User: How does this 63-residue minibinder sit on its target, endoribonuclease L-PSP from Rhodobacterales?

Target: MPEFHFIDAAPTPVGPFCHATETDGWVFLTGQMPTDPGDADAPLPEGIEAQARRVMDNLVLVLEGAELGLGDVVQCRCYLTEFERDFDAFNQVYMSYFPEGARPARTTIGVTALAVGALVEVDMVARRP

Starting binder: LVSYIAPKEEAFAKDRAIEAEGVRVVIAQVADRPDYYALVFDKGQELPPAVLKLLEGLEVEED

A model of the two together, with the target as the first chain:
Amino acid sequence: MPEFHFIDAAPTPVGPFCHATETDGWVFLTGQMPTDPGDADAPLPEGIEAQARRVMDNLVLVLEGAELGLGDVVQCRCYLTEFERDFDAFNQVYMSYFPEGARPARTTIGVTALAVGALVEVDMVARRP
Amino acid sequence: LVSYIAPKEEAFAKDRAIEAEGVRVVIAQVADRPDYYALVFDKGQELPPAVLKLLEGLEVEED
């Protein structure tokens, strides 16, 4: 049976899912929106830079609740609703979370829409050592 | 990479303090040492004095 992680410090899930599932040391993080971890009704931050920071910070909260860190992440998938406009600014924020030699595998794509009107969503796979 | 090793609670506290200084760092569990975590930086990354103080006395590993 996989483990289901519910992390009190992370934002309340925006749908019927946990914060992460874990099996055999592989941890699959639910995609995070730029929602406020302390107030599910708060408006999203304005603009791609603020939203990207919130998403990454929310993922860090999930990782820490599972006793992991960004250095345990092996894959990220990034979704942007305004790909051409926002890609470079998103990358600047994203890169600030990882040392150059410790950046996980990544896919980034443009999508039609994301939940709650978000500009960005990111999910991750981590490996427990 | 350069890693600084500390016990779990100390490592997470220092990770937050280093991030608050605006310094790029990741934290990772140390393989085969489940109560220990690594604070990981790029080789040659310049660290401000406040961060260097946080890292004093920690076990160091270089890659």
């Amino acid at each position: 049976m996989p483990e289901f992680h519910f992390i009190d410090a992370a934002p309340t899930p925006v749908g019927p899912f946990c914060h992460a599932t874990e099996t055999d040391g592989w941890v699959f993080l639910t995609g995070q929106m730029p929602t406020d971890p302390g107030d599910a009704d708060a408006p999203l931050p304005e603009g791609i830079e603020a939203q990207a920071r919130r998403v990454m910070d929310n993922l860090v909260l999930v990782l820490e609740g599972a006793e992991l860190g960004l250095g345990d992440v092996v894959q990220c998938r990034c979704y942007l609703t305004e790909f051409e406009r926002d890609f470079d600014a998103f990358n600047q924020v994203y890169m600030s979370y990882f040392p150059e030699g410790a950046r996980p595998a990544r896919t980034t794509i443009g999508v039609t829409a994301l939940a709650v009107g978000a500009l960005v969503e990111v999910d991750m796979v981590a490996r427990r050592p | 990479l350069v890693s600084y090793i500390a016990p779990k609670e100390e490592a997470f506290a220092k990770d937050r303090a280093i991030e608050a200084e605006g310094v790029r760092v990741v934290i990772a569990q140390v393989a085969d040492r489940p109560d220990y975590y690594a604070l990981v930086f790029d080789k040659g990354q310049e660290l401000p004095p406040a961060v260097l103080k946080l890292l004093e006395g920690l076990e160091v590993e270089e890659d």

Reply: The binder's second strand lies against the target, with I27 making a backbone hydrogen bond to target G71 and V26 nestled among target L70, G71, F98 and P99. From the binder's first helix, F12 rests on target E64 and E67, and K8 forms a salt bridge with the latter. In the binder's loops, Q29 reaches target D72 and P129, while R24 and D42 meet the target stretch from S96 to G101.

Every structure and outcome here is a computed prediction, not a laboratory measurement. Each mutant is compared with its parent, the best binder so far.

User: What consequence does Q29F have for binding?

Reply: Predicted binding becomes far weaker. Binder Q29 touches target P129 and hydrogen bonds through its backbone to target D72. The mutant cannot be placed reliably, so its contacts are unknown, but a large aromatic ring may fit poorly beside that acidic residue.

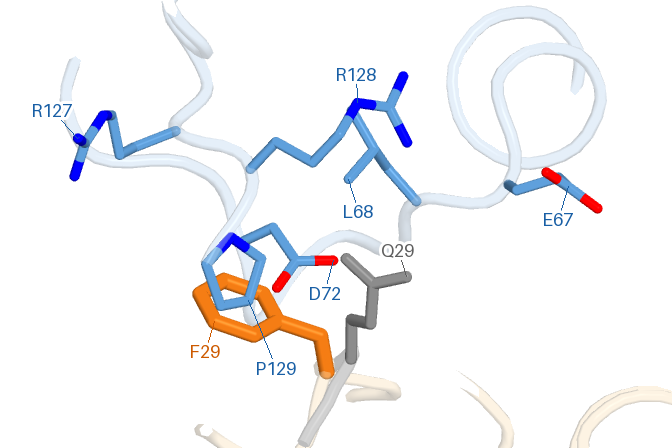
Q29F overlaid on the parent's pose, with the old side chain gray, the new one orange and target residues, including D72, R128 and P129, blue. In every panel, a dashed line is a polar contact in that particular model; some don't hold up in repeat predictions, and the text doesn't count them.

User: Is the effect of A28P+A31V on affinity positive, negative, or null?

Reply: Strongly negative, as modelled. In the parent, A28 lies against target G71 and A31 grazes target P129, whereas the mutant has no dependable pose. Proline lacks a backbone NH and could distort the contacting strand, though neither substitution is tested alone.

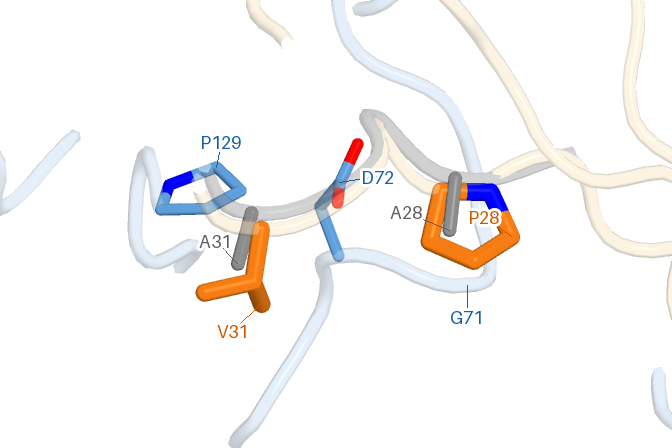
A28P+A31V overlaid on the parent's pose, near target G71, D72 and P129.

User: Is binding impaired by V26R?

Reply: Yes, it is predicted to be severely impaired. Binder V26 occupies the largely nonpolar patch formed by target L70, G71, F98 and P99. With arginine, no convincing arrangement emerges, probably because a long, charged side chain is hard to bury where a compact valine fits.

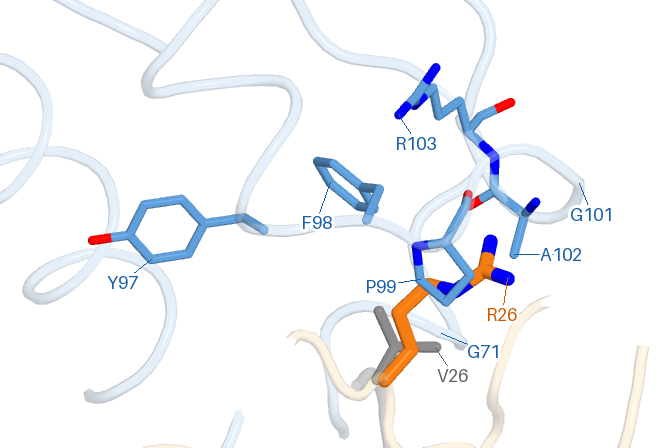
V26R overlaid on the parent's pose, near target G71, F98, P99 and R103.

User: What does F12N do to binding?

Reply: Computed binding becomes much weaker. The binder's F12 ring covers target E64 and E67, and without it the binder's placement is uncertain. Glutamates have nonpolar stems beneath their charged tips, and asparagine is probably too small and polar to cover them.

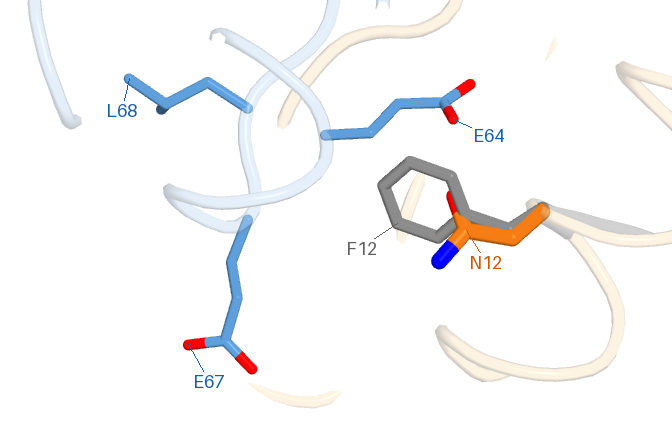
F12N overlaid on the parent's pose, beside target E64, E67 and L68.

User: Is the effect of E19H positive, negative, or null?

Reply: Positive for predicted affinity, so this mutant becomes the parent. Neither residue at this position in the binder's first helix holds a consistent target contact, so direct contacts do not explain the gain. Elsewhere, binder F12 picks up target L68, and binder D15 no longer sits near the like charge of target E64. Removing a negative charge may help against this acidic surface.

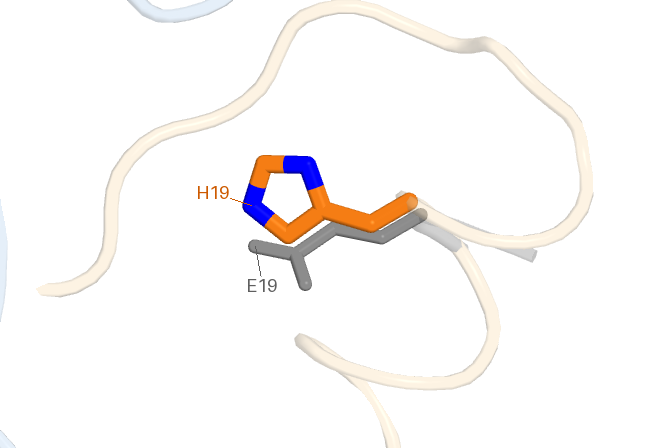
E19H on the binder, with no target residue near enough to be drawn.

User: Does R24P+I27A impair binding?

Reply: Not at all; predicted binding is enhanced, and both substitutions join E19H in the parent. Binder R24 touches target S96, F98 and P99 and hydrogen bonds to the F98 backbone, but lies near the positive target R103. Proline keeps the contacts with target S96 and P99 without that repulsion. Binder A27 gives up the isoleucine's contact with target G69 while retaining backbone bonds to target L70 and G71.

Binder R16 also gains contact with target E64, although binder D15 and D42 now lie near the like charges of target E64 and E100, respectively. Charge relief at binder position 24 may contribute, but the credit belongs to the pair.

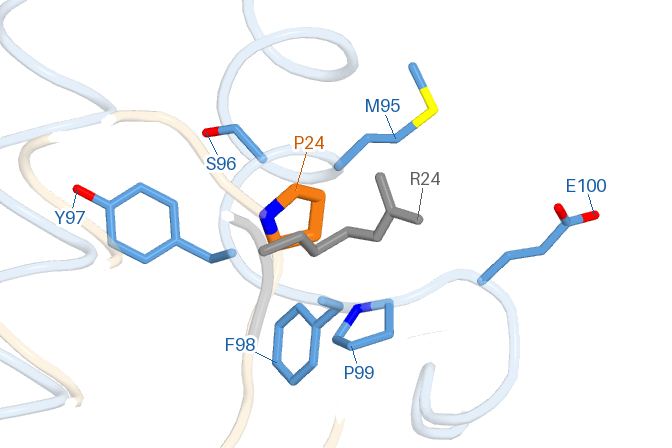
R24P beside the target stretch from M95 to E100.

User: What consequence does H19N+D42E have?

Reply: Essentially none; predicted binding is about the same, and the parent stays. In this parent, H19 rests on target Y97. Asparagine keeps that contact and adds a hydrogen bond to the target S96 backbone. Binder E42 still bonds to the target G101 backbone but loses the aspartate's bond to target E100 and its packing against P99 and E100. Binder R16 also leaves target E64. The substitutions could each be neutral, or they could cancel.

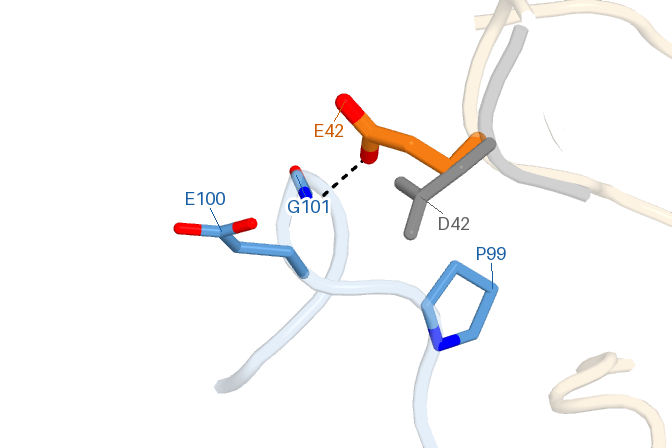
D42E beside target P99, E100 and G101.

User: Is D42V positive, negative, or null for affinity?

Reply: Strongly negative in the prediction. Valine still lies against target P99 and E100, but cannot make the aspartate's hydrogen bonds to the target E100 and G101 backbone. The cost could come from those bonds or from putting a branched, nonpolar group in this binder loop; this mutant cannot distinguish the two.

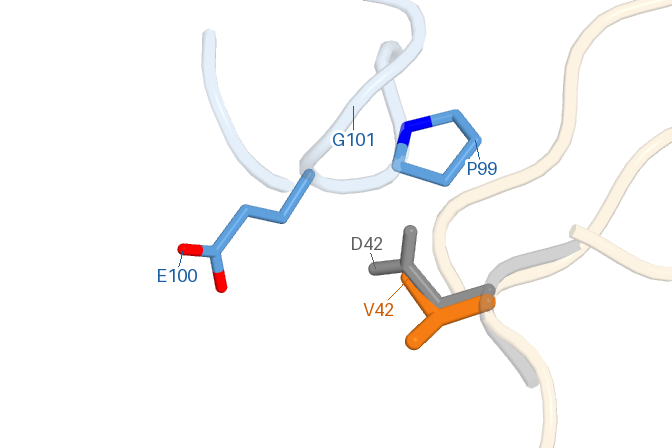
D42V beside target P99, E100 and G101.

User: Is binding impaired by D15M?

Reply: Yes, modelled binding is greatly impaired. Methionine removes the like-charge pairing of binder D15 with target E64, but only brushes target V60. Meanwhile, binder F12 loses target E67 and binder R16 loses target E64. The helix may sit less well, outweighing any relief from repulsion.

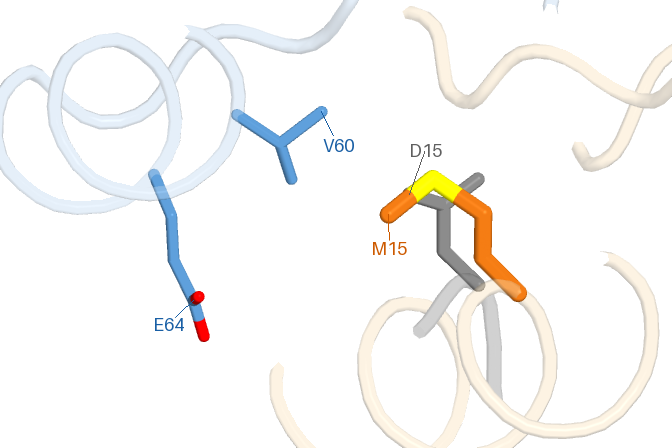
D15M near target V60 and E64.

User: How does H19M change binding?

Reply: Binding is expected to become far weaker. Binder H19 leans on target Y97, while the methionine mutant has no trustworthy pose. Since asparagine is tolerated there, at least alongside D42E, the site may prefer a compact polar residue without a negative charge.

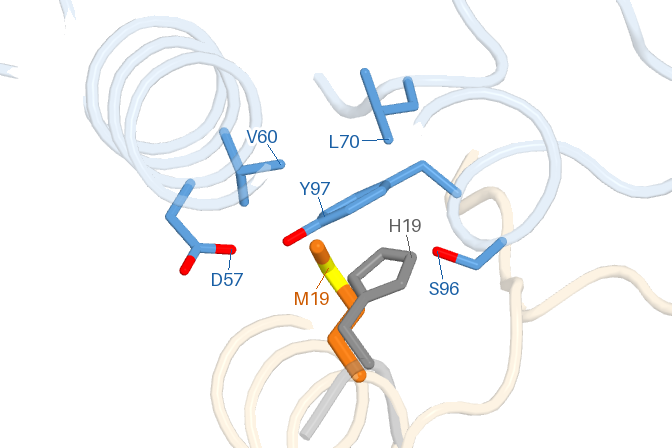
H19M overlaid on the parent's pose, near target V60, S96 and Y97.

User: Is the effect of H19Y+P24L positive, negative, or null?

Reply: Negative, by a wide predicted margin. The parent's H19 meets target Y97 and its P24 meets target S96 and P99, but the mutant cannot be positioned with confidence. The larger side chains may crowd this stretch of the target, though either alone could be responsible.

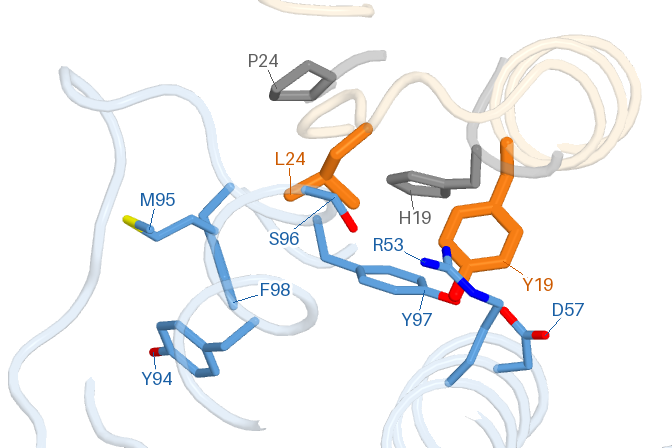
H19Y+P24L overlaid on the parent's pose, with target residues including S96, Y97 and F98.

User: Does P24T impair binding?

Reply: No, predicted binding is preserved, and the parent keeps proline. Threonine retains the contacts with target S96 and P99, adds target Y97 and F98, and hydrogen bonds to the S96 backbone. Binder R16, however, loses target E64. A richer set of local contacts need not improve the whole design.

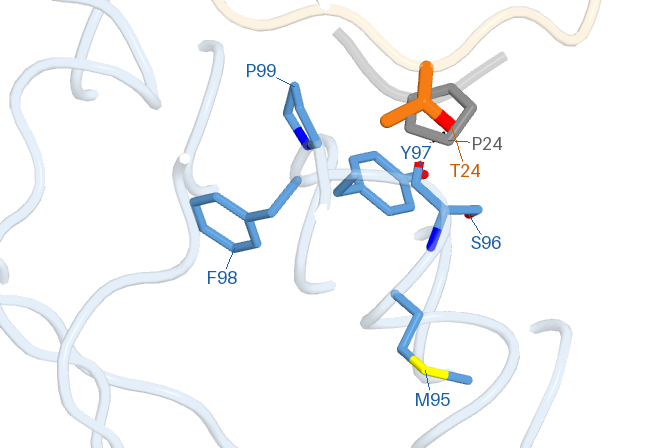
P24T beside the target stretch from M95 to P99.

User: What consequence does A31M+F41W have?

Reply: Predicted binding becomes weaker. Binder M31 just reaches target P129, where alanine has no lasting contact, and binder W41 skims target P99 much as phenylalanine does. Binder H19 gains a bond to the target S96 backbone, but binder F12 loses target E67 and L68, and binder R16 loses target E64. Together, the bulkier residues seem to add little while unsettling the helix contacts.

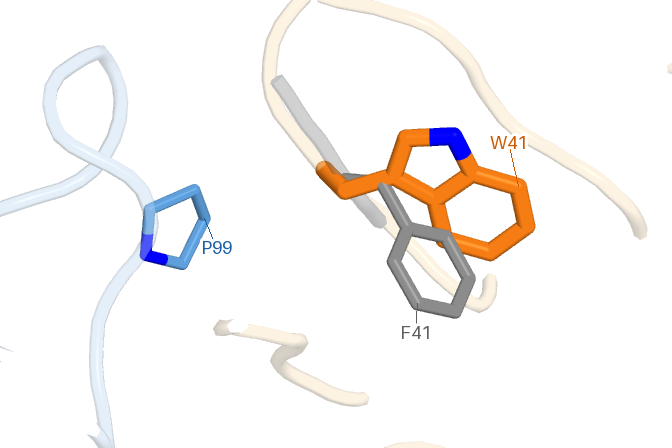
F41W near target P99.

User: Is D42A positive, negative, or null?

Reply: Roughly null for computed affinity, so the parent stays. Alanine touches only target E100, giving up both the aspartate's hydrogen bonds and its charge repulsion. Binder F12 loses target L68, and binder R16 loses target E64. Since alanine manages without those bonds, valine's penalty more likely reflects its branched, nonpolar bulk.

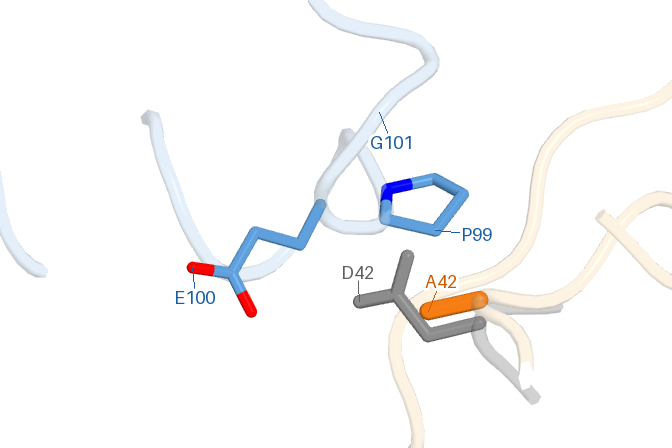
D42A beside target P99, E100 and G101.

User: Is binding impaired by Y37R?

Reply: Not at all; it is predicted to be enhanced, and Y37R is carried into the parent. On the binder's third strand, arginine keeps the tyrosine's hydrogen bond to the target E67 backbone, though not its packing there. Binder Q29 now lies against target D72 and gains a hydrogen bond to it, while binder A28 loses target G71. Positive charge plausibly suits this acidic region, although no salt bridge from the arginine appears.

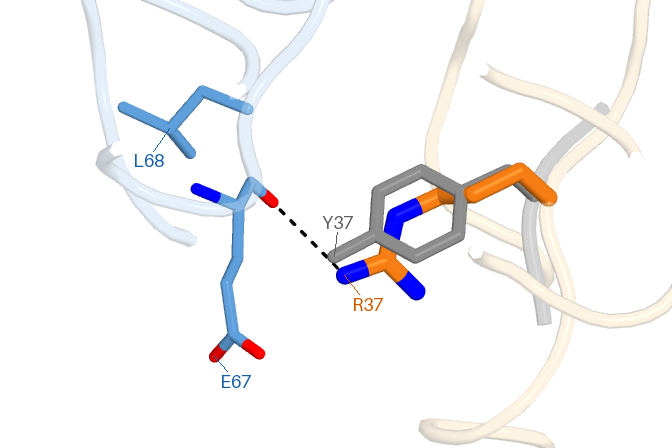
Y37R beside target E67 and L68.

User: What does D42L do to binding?

Reply: Modelled binding becomes weaker. Leucine touches target E100 but loses target P99 and the hydrogen bonds to the target backbone, and binder L1 parts from target G101. As with valine, a nonpolar group larger than alanine seems ill-suited to this polar loop.

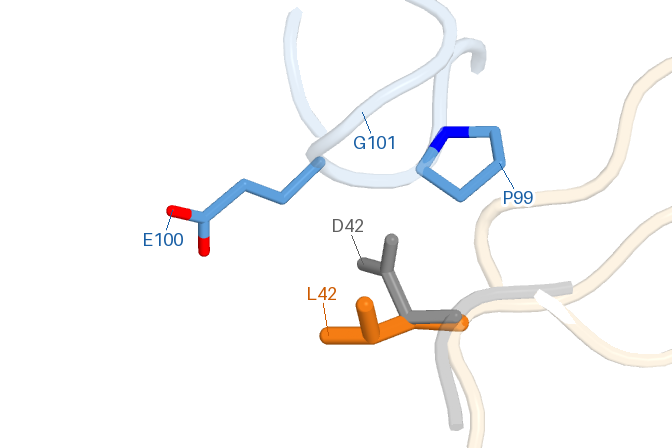
D42L beside target P99, E100 and G101.

User: Is the effect of Q29R+D42M positive, negative, or null?

Reply: Strongly negative, as predicted. Binder R29 keeps target P129 but loses the glutamine's hold on target D72 and brings a positive charge near target R128. Binder M42 retains only packing against target E100, and binder L1 again loses target G101. Both substitutions may hurt, and their shares cannot be separated.

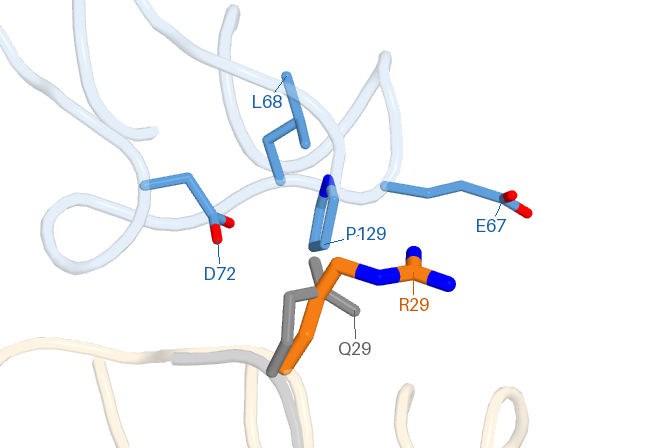
Q29R near target E67, L68, D72 and P129.

User: Does F12L+Q29H impair binding?

Reply: Yes, predicted binding is heavily impaired. Where binder F12 spans target E64, E67 and L68, leucine reaches only E64. Binder H29 keeps target P129 but loses target D72, and binder K8 no longer packs against target E67. Both sites lose contacts, so neither substitution takes the blame alone.

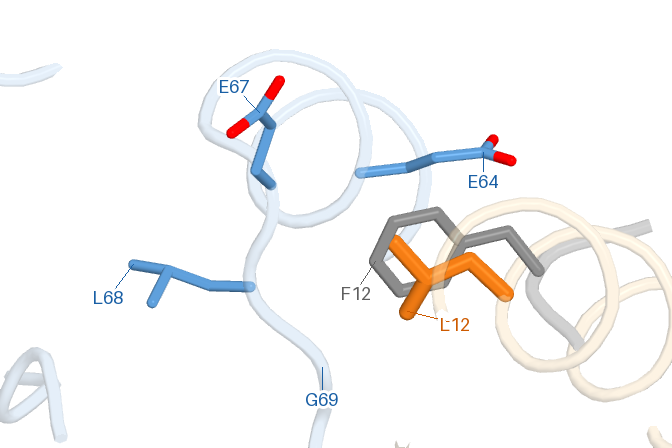
F12L beside target E64, E67, L68 and G69.

User: Which design ranks highest, and what does this target want from a binder?

Reply: The best is E19H+R24P+I27A+Y37R, which has a confidently modelled interface and is predicted to bind far better than the start.

Its sequence: LVSYIAPKEEAFAKDRAIHAEGVPVVAAQVADRPDYRALVFDKGQELPPAVLKLLEGLEVEED

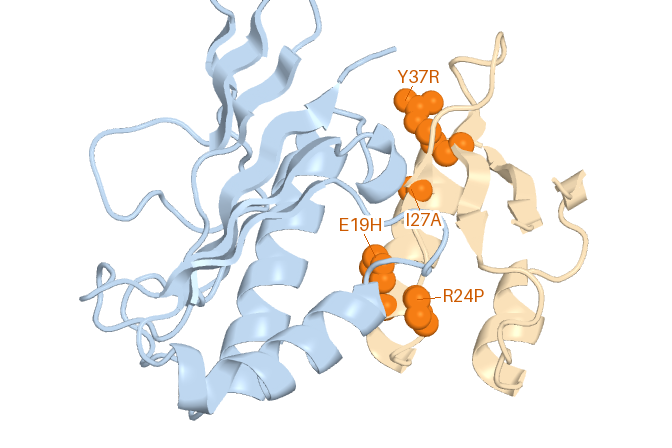
The whole final complex, with the target pale blue, the binder pale orange and the side chains of E19H+R24P+I27A+Y37R as orange spheres.

The predictions favor a compact nonpolar residue at binder position 26, against target L70, F98 and P99, and an undistorted strand whose residue 27 bonds to the target G71 backbone. Alanine suffices for that bond. They also favor a broad ring at binder position 12 across target E64, E67 and L68, and glutamine at binder position 29 to engage target D72. Positive residues suit the acidic patch: in the best design, binder K8 and R16 form salt bridges with target E67 and E64, respectively, and binder R37 bonds to the target E67 backbone.

Along target S96 to G101, the predictions favor modest side chains on the binder: histidine or perhaps asparagine at 19, proline or threonine at 24, and aspartate or alanine at 42. They disfavor arginine at binder position 26, asparagine at 12, phenylalanine at 29, methionine at 15 or 19, and larger nonpolar residues at 42.